Q: The target is a bacterial PIN domain-containing protein: MVMVFLDSNTIIYLSKELIEIETIFSDDEEYAVSVITYMEVLGYDFDSNEEREFIEELLSSLTIIYIDEAISNKVIELKKVVKIKLPDAIICATTILYNSVLITNDIRLKNIQELKLNLIGI

The starting antibody Fv, numbered sequentially along each chain, is: VH: EVQLVQSGAEVKKPGSSVKVSCKASGYSFNNRGISWVRQAPGQGLEWMGEIRIKNGATYYAQKFQGRVTITADESTSTAYMELSSLRSEDTAVYYCARDLIVISFGLDYWGQGTLVTVSS VL: NFMLTQPHSVSESPGKTVTISCTRSSGSINSRSLQWYQQRPGSAPTTVIYRGSKRPSGVPDRFSGSIDSSSNSASLTISGLKTEDEADYYCQSYDSSLSTFVFGGGTKLTVL

In silico complex, binder last:
């Protein structure tokens, strides 16, 4: 089974119907978020109650990965070799340690050698 | 191919319980929920409840609260619905269906149905 | 905590068009969670429309779905009616506040 991580923007794009949900989710994969993504998405100021309810149901269906010592050490390692802000470093480190793919529209993450990406277009 | 295969028809006496099984195949079992829907003869579809396999959470329609128990066994990819204190009006076909929570909040694959007859 | 109301029955001739309505009693109708199921006698239901207007693979394009916010209703439209379309049709939505699925009462379509 392959684990797939979603970043905050991808989840917000799903809530705004800017990305078709069928293009993201398949039956054969497990989907996860870093706790950082969880916090960022629920802290977002949604336009409508329907959008917020969709996001709450989506997050309840995902695996949430909290920060442990291994993730912390990987973040420190990444920040020594690339210029990256802490939230992104946590998401990338988590994805790397789970030997997983990150779905994102952020092309700048390509410079992280260990990170497997599935880049989505808008 | 996604398939949901249910246990066979049952005849029960009033006051007893029934437990219907639903074996899933063709997908990662804990990635989706399982709902149970019944249909009395000549009547419409009536949602009973669901289990979200990933975290084990259950939700029940108010009408069935206290009488229905939905469980799952991940090792066998099987969901179960148990209805207790059976009455004649519980005579129905009982379906399991795969929940598409989030994607559409719909039921995309259905079992073949299990007829439960409650008679004295 | 809401109900979905459908007409009890509709009928129409082969080749014609029929529309089946589904009206939500309270709160706004939401295309994200609005499905239509077809149930032929003796069979389990199958999806003909999901998310208000989308067709699953294998469903003919003569089946269409729409939402009318002003009447708080959804519609299933079947054009070019065929005798095999004779079935019961159910709309379904989701109550996120209760985490429950809500079905309409069903509509028997007769093709004369």

A: All structures and binding outcomes discussed here are computed predictions, not measurements.

Q: Does light-chain serine 96 to histidine make a better or a worse binder?

A: Neither; predicted binding stays comparable, so the parent sequence, the best design so far, is unchanged. In CDR-L3, serine hydrogen-bonds to target Glu53, whereas histidine rests against it.

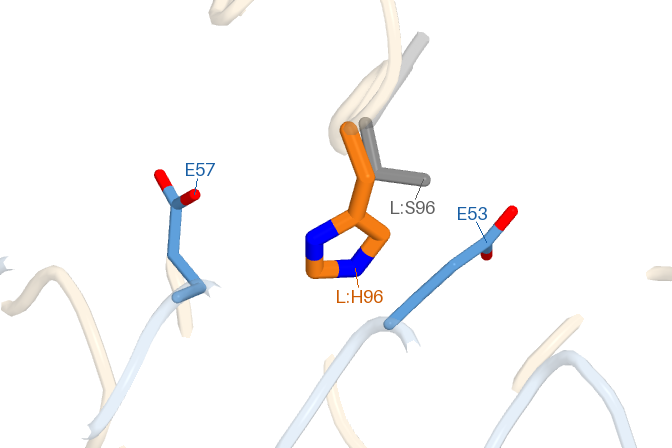
Light-chain serine 96 (gray) to histidine (orange), with target Glu53 and Glu57 (blue). Here and below, any dashes link polar atoms that lie close in one sampled model; a bond that most other predictions lack is treated as absent in the text.

Q: With heavy-chain valine 102 to leucine and isoleucine 103 to alanine, does the binder hold on differently?

A: Yes, it is predicted to hold on better, and both CDR-H3 edits are kept. Leucine retains valine's contacts with target Phe54, Glu57 and Leu58. Alanine gives up target Ile21, which heavy-chain Ile101 takes over, and heavy-chain Ala103 and Ser104 gain hydrogen bonds to target Glu57. The loop may sit better against this helix, though the trial cannot separate the edits.

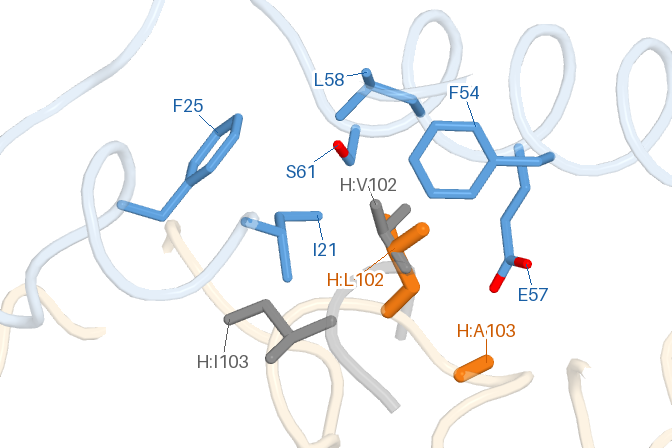
Heavy-chain valine 102 to leucine and isoleucine 103 to alanine, with target Ile21, Phe54, Glu57 and Leu58.

Q: Is heavy-chain lysine 54 to threonine, with light-chain arginine 32 to tyrosine, an upgrade?

A: No, a predicted downgrade, so neither is kept. Threonine hydrogen-bonds to the backbone of target Ser61 but lacks lysine's salt bridge to Glu30. Tyrosine lies against target Glu50 and Phe54 but loses arginine's bond to the Ser15 backbone. Removing two positive charges probably suits this acidic surface poorly.

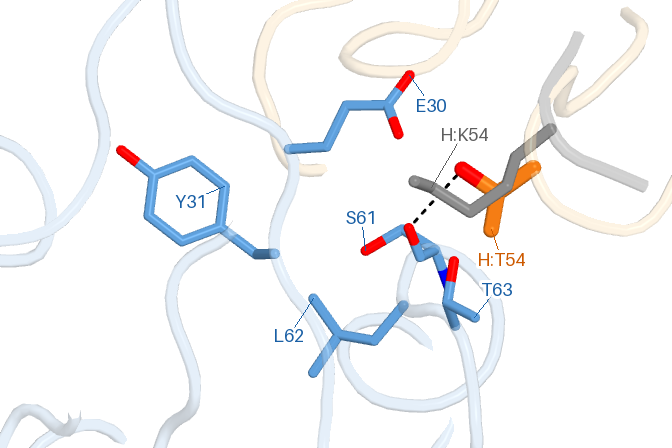
Heavy-chain lysine 54 to threonine, with target Glu30, Ser61, Leu62 and Thr63.

Q: Is light-chain tyrosine 50 to isoleucine better, worse or the same?

A: About the same in the prediction, and the parent sequence stands. This framework tyrosine touches and hydrogen-bonds to target Glu22, which isoleucine hardly reaches, suggesting the contact is dispensable.

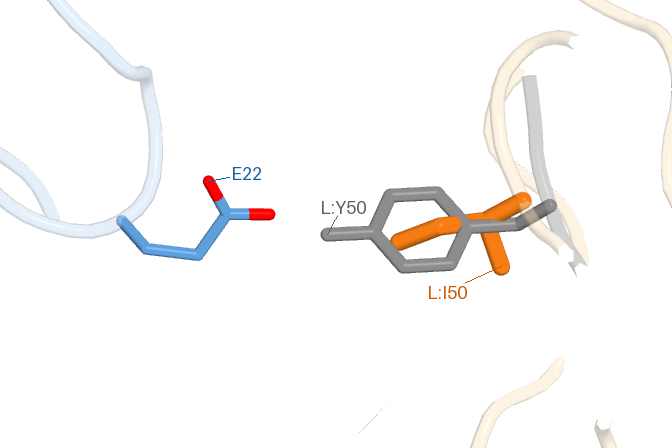
Light-chain tyrosine 50 to isoleucine, with target Glu22.

Q: Evaluate heavy-chain glycine 26 to alanine with phenylalanine 105 to histidine: better, worse or equivalent?

A: A worse binder as modelled, so both are dropped. Glycine only grazes target Asp28, and alanine has no lasting contact. Histidine leaves phenylalanine's hydrophobic partners, target Ile21 and Phe54, for Glu57, while heavy-chain Ala103 loses its backbone bond. A polar ring may fit that patch less well.

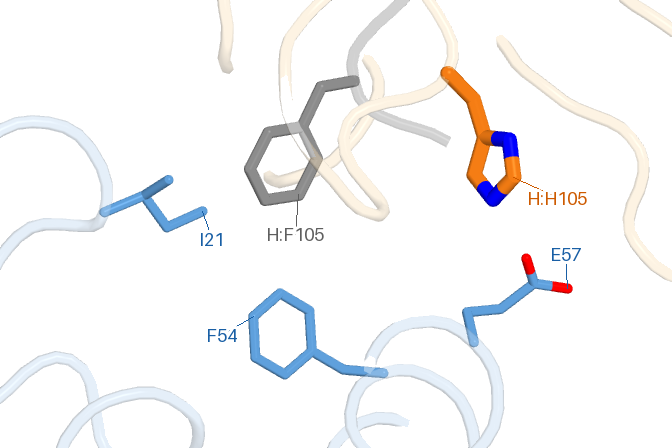
Heavy-chain phenylalanine 105 to histidine, with target Ile21, Phe54 and Glu57.

Q: Should I expect light-chain serine 96 to histidine to boost binding in the current parent sequence?

A: Yes, a boost is predicted, and the edit is kept. Histidine again loses serine's hydrogen bond to target Glu53, but now also touches and hydrogen-bonds to Glu57. Only heavy-chain positions 102 and 103 have changed since its earlier trial, so its value appears to depend on CDR-H3.

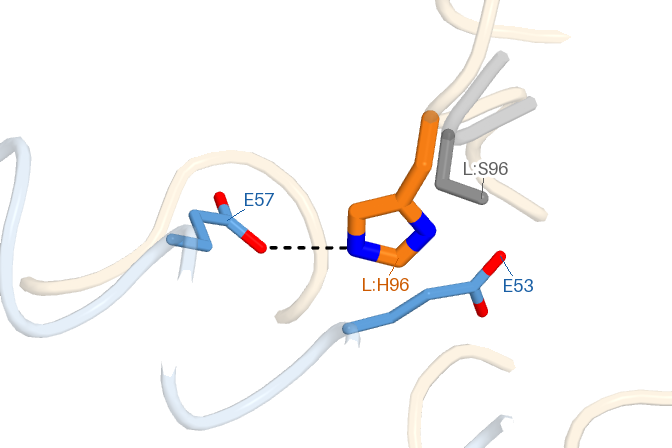
Light-chain serine 96 to histidine, with target Glu53 and Glu57.

Q: Do heavy-chain arginine 52 to lysine and isoleucine 53 to proline make a better or a worse binder?

A: A better one by prediction, and both carry forward. Arginine just brushes target Ser60, while isoleucine and both replacements make no steady contact. Heavy-chain Ile101 gains contact with target Glu22, but the contacts do not clearly explain the improvement.

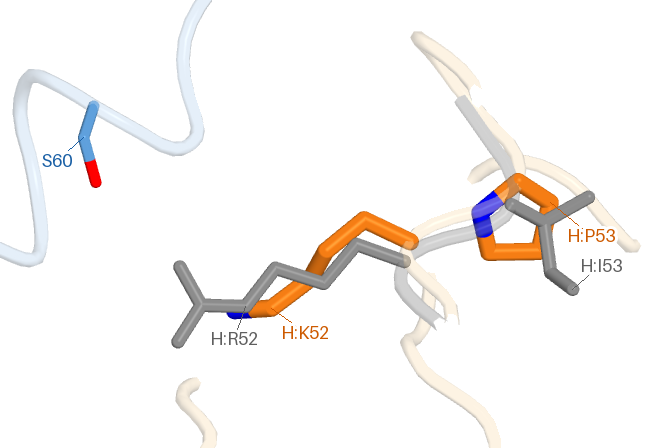
Heavy-chain arginine 52 to lysine and isoleucine 53 to proline, with target Ser60.

Q: Does heavy-chain isoleucine 101 to tryptophan change the binder's hold?

A: Yes, the modelled hold is far weaker, so isoleucine stays. It nestles against target Ile21, Glu22 and Phe25, whereas tryptophan meets Phe25 and Ser26. Heavy-chain Leu102 also loses target Phe54 and Glu57, suggesting that the bulky ring displaces its neighbor.

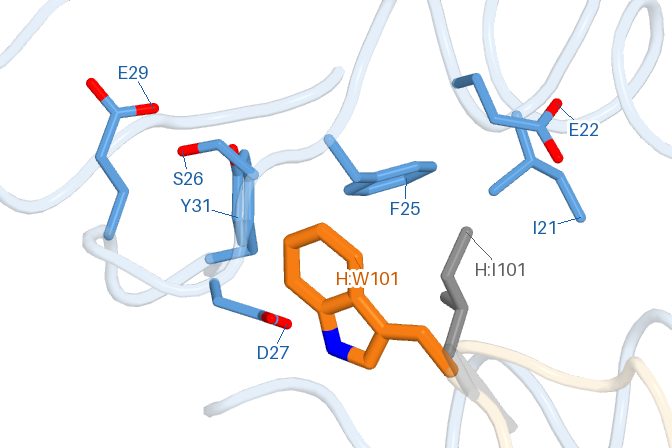
Heavy-chain isoleucine 101 to tryptophan, with target Ile21, Glu22, Phe25 and Ser26.

Q: Is heavy-chain alanine 103 to histidine an upgrade?

A: No, a large predicted downgrade, and alanine remains. The backbone bond to target Glu57 survives, but heavy-chain Ser28 and Lys54 lose hydrogen bonds to target Asp27 and Ser61, respectively. Salt bridges appear elsewhere, so the contacts explain this only partly; a larger side chain may be hard to accommodate.

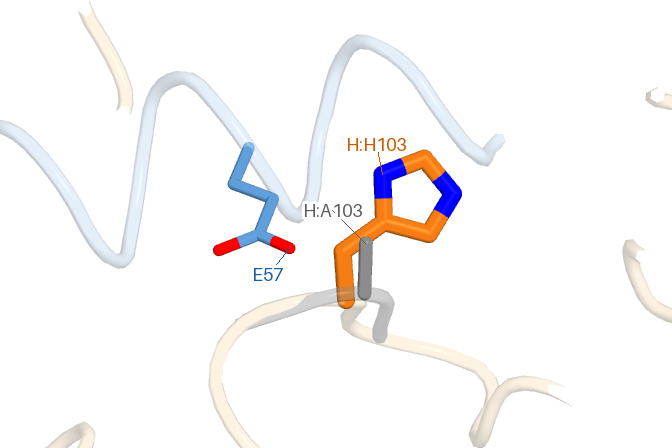
Heavy-chain alanine 103 to histidine, with target Glu57.

Q: Is heavy-chain leucine 102 to valine better, worse or the same?

A: Worse in the prediction, so leucine is retained. Valine still meets target Glu57 and Leu58 but no longer Phe54. This reversal isolates the position and suggests that leucine's longer reach matters in the current loop.

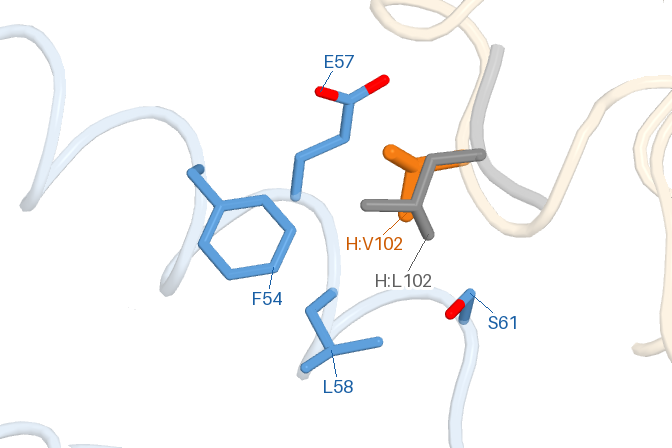
Heavy-chain leucine 102 to valine, with target Phe54, Glu57 and Leu58.

Q: How do you rate heavy-chain isoleucine 101 to valine with phenylalanine 105 to aspartate?

A: A worse binder as computed, and neither is adopted. Valine keeps target Ile21 and Phe25 but loses Glu22. Aspartate loses target Phe54 and scarcely reaches Ile21. Light-chain Arg51 exchanges its salt bridge to target Glu17 for Glu20 and Glu22, apparently without making up for the lost packing.

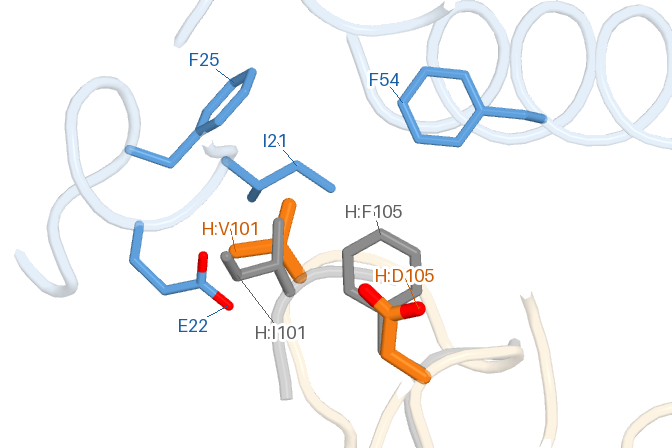
Heavy-chain isoleucine 101 to valine and phenylalanine 105 to aspartate, with target Ile21, Glu22, Phe25 and Phe54.

Q: Should I expect light-chain arginine 32 to glycine to boost binding?

A: No, expect a decline; arginine stays. From CDR-L1 it bonds to the backbone of target Ser15 and lies against Glu17, Glu50 and Glu51, where its length and charge probably help. Glycine merely skims target Glu53, and light-chain Ser31 loses its bonds to target Glu50.

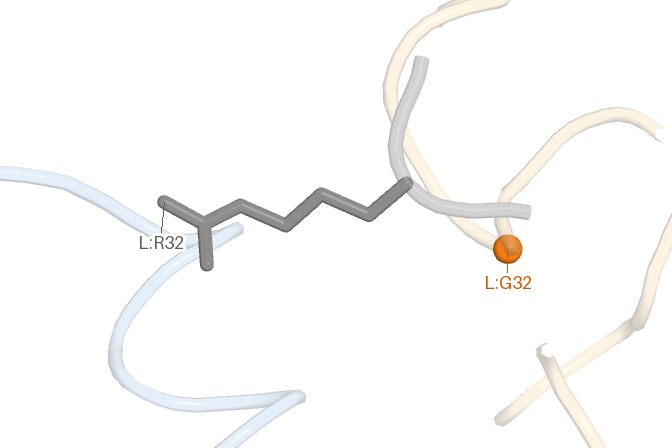
Light-chain arginine 32 to glycine, with the old binder laid onto the new pose and no target residue near enough to draw.

Q: Does heavy-chain isoleucine 101 to glutamate make a better or a worse binder?

A: A far worse one by prediction, so it is discarded. Glutamate still touches target Ile21 and Glu22 but loses Phe25. Its negative charge sits close to that of target Glu22, probably adding repulsion to the lost hydrophobic contact.

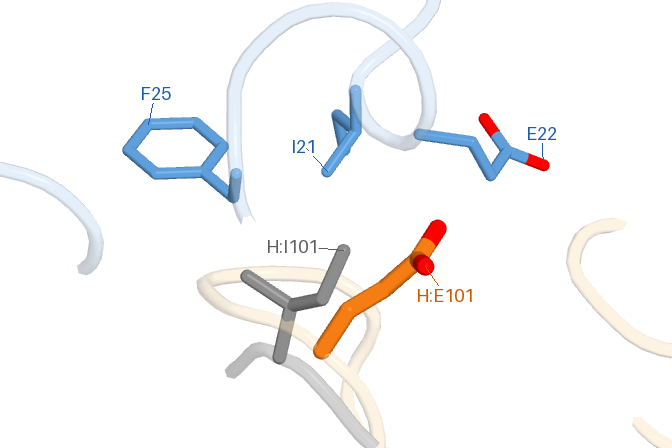
Heavy-chain isoleucine 101 to glutamate, with target Ile21, Glu22 and Phe25.

Q: With heavy-chain alanine 103 to isoleucine and serine 104 to arginine, does the hold change?

A: Yes, the predicted hold weakens greatly, and the parent sequence stands. Isoleucine meets target Phe54 and Leu58, but both positions lose their hydrogen bonds to Glu57, which arginine hardly contacts despite its opposite charge. Small residues may be what lets the backbone approach.

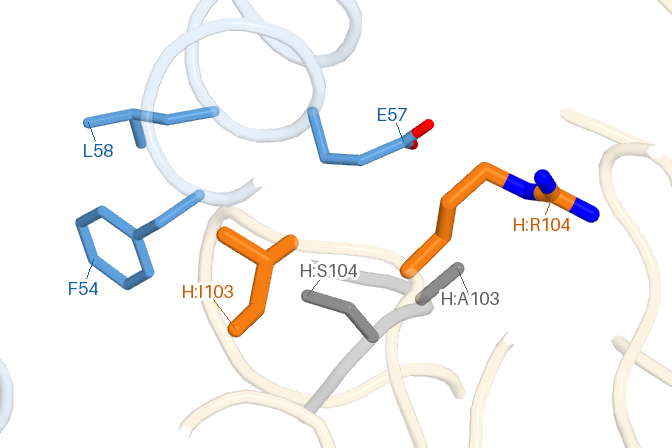
Heavy-chain alanine 103 to isoleucine and serine 104 to arginine, with target Phe54, Glu57 and Leu58, the old binder overlaid on the new pose.

Q: Is heavy-chain isoleucine 101 to asparagine, with leucine 102 to phenylalanine, an upgrade?

A: No, a steep downgrade as modelled, and neither is kept. Asparagine loses isoleucine's partners and only grazes target Asp27. Phenylalanine keeps target Leu58 but trades Phe54 and Glu57 for Phe25, Tyr31 and Leu62. The binder shifts on the target, and heavy-chain Tyr27 and Ser28 lose contacts with target Asp27.

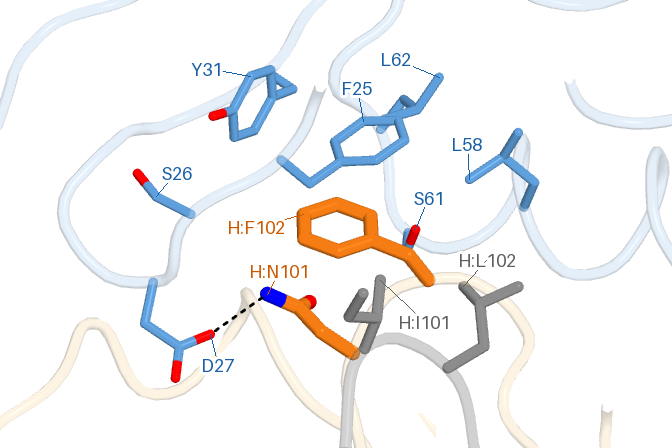
Heavy-chain isoleucine 101 to asparagine and leucine 102 to phenylalanine, with target Phe25, Asp27, Tyr31, Leu58 and Leu62.

Q: How does heavy-chain phenylalanine 105 to threonine, with light-chain histidine 96 to lysine, compare?

A: Far worse in the prediction, so both are dropped. Lysine replaces histidine's hydrogen bond with salt bridges to target Glu56 and Glu57, while threonine leaves target Ile21 and Phe54 for Glu57. The added charge pairs apparently cannot offset the lost hydrophobic contacts, though either edit could contribute.

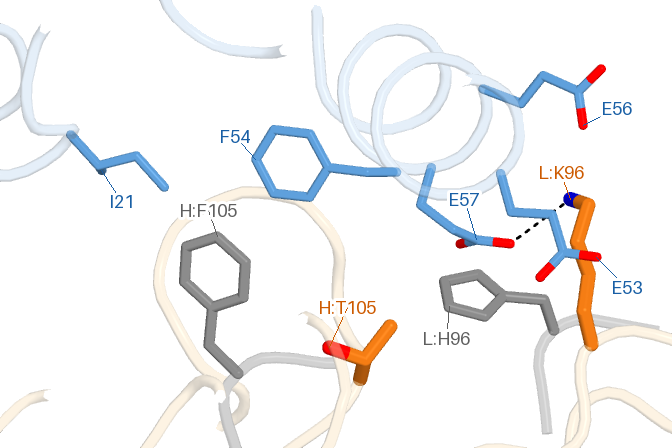
Heavy-chain phenylalanine 105 to threonine and light-chain histidine 96 to lysine, with target Ile21, Phe54, Glu56 and Glu57.

Q: Evaluate light-chain tyrosine 94 to asparagine with histidine 96 to asparagine.

A: A far worse binder as computed, so neither is adopted. Light-chain position 94 loses a faint contact with target Glu57, and light-chain Asn96 bonds to target Glu53 instead of Glu57. Heavy-chain Leu102 also loses target Phe54 and Glu57, so these rings may help seat CDR-H3.

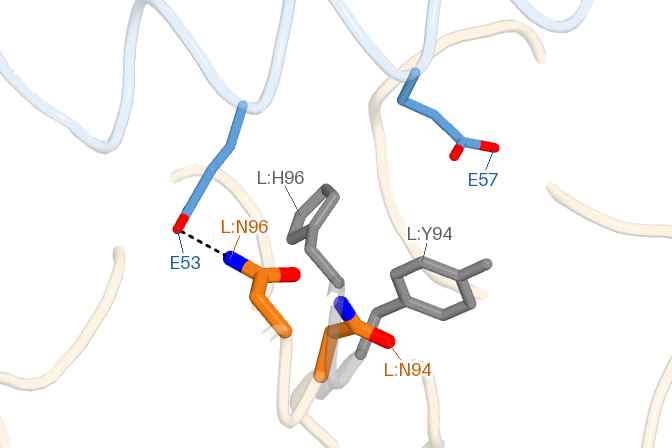
Light-chain tyrosine 94 and histidine 96 each to asparagine, with target Glu53 and Glu57.

Q: Which design is best overall?

A: The one with heavy-chain Lys52, Pro53, Leu102 and Ala103 and light-chain His96. It has a confidently modelled interface and is predicted to bind far better than the start: VH: EVQLVQSGAEVKKPGSSVKVSCKASGYSFNNRGISWVRQAPGQGLEWMGEIKPKNGATYYAQKFQGRVTITADESTSTAYMELSSLRSEDTAVYYCARDLILASFGLDYWGQGTLVTVSS VL: NFMLTQPHSVSESPGKTVTISCTRSSGSINSRSLQWYQQRPGSAPTTVIYRGSKRPSGVPDRFSGSIDSSSNSASLTISGLKTEDEADYYCQSYDHSLSTFVFGGGTKLTVL

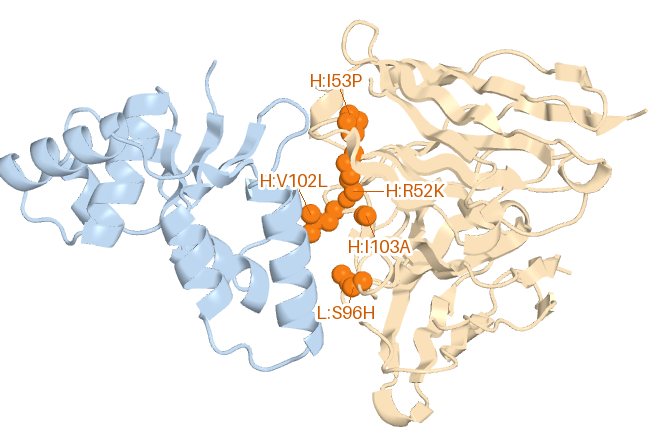
The final complex, with the target pale blue, the binder pale orange and the changed side chains as orange spheres.

Q: What does this target want from a binder?

A: The predictions favor a closely fitted hydrophobic center: heavy-chain Ile101, Leu102 and Phe105 covering target Ile21, Phe25, Phe54 and Leu58. They also favor small residues at heavy-chain 103 and 104 which, with light-chain His96, hydrogen-bond to target Glu57.

Around this center, basic side chains meet an acidic rim: heavy-chain Arg32 and Arg98 pair with target Asp27, although no trial tests them, and light-chain Arg32 lies among target glutamates.

The predictions disfavor bulk or negative charge at heavy-chain 101, a shorter side chain at 102, a larger one at 103, and removing light-chain Arg32. Polar replacements for heavy-chain Phe105 also fare poorly, though only paired edits test them, and new salt bridges do not rescue designs that disturb the center.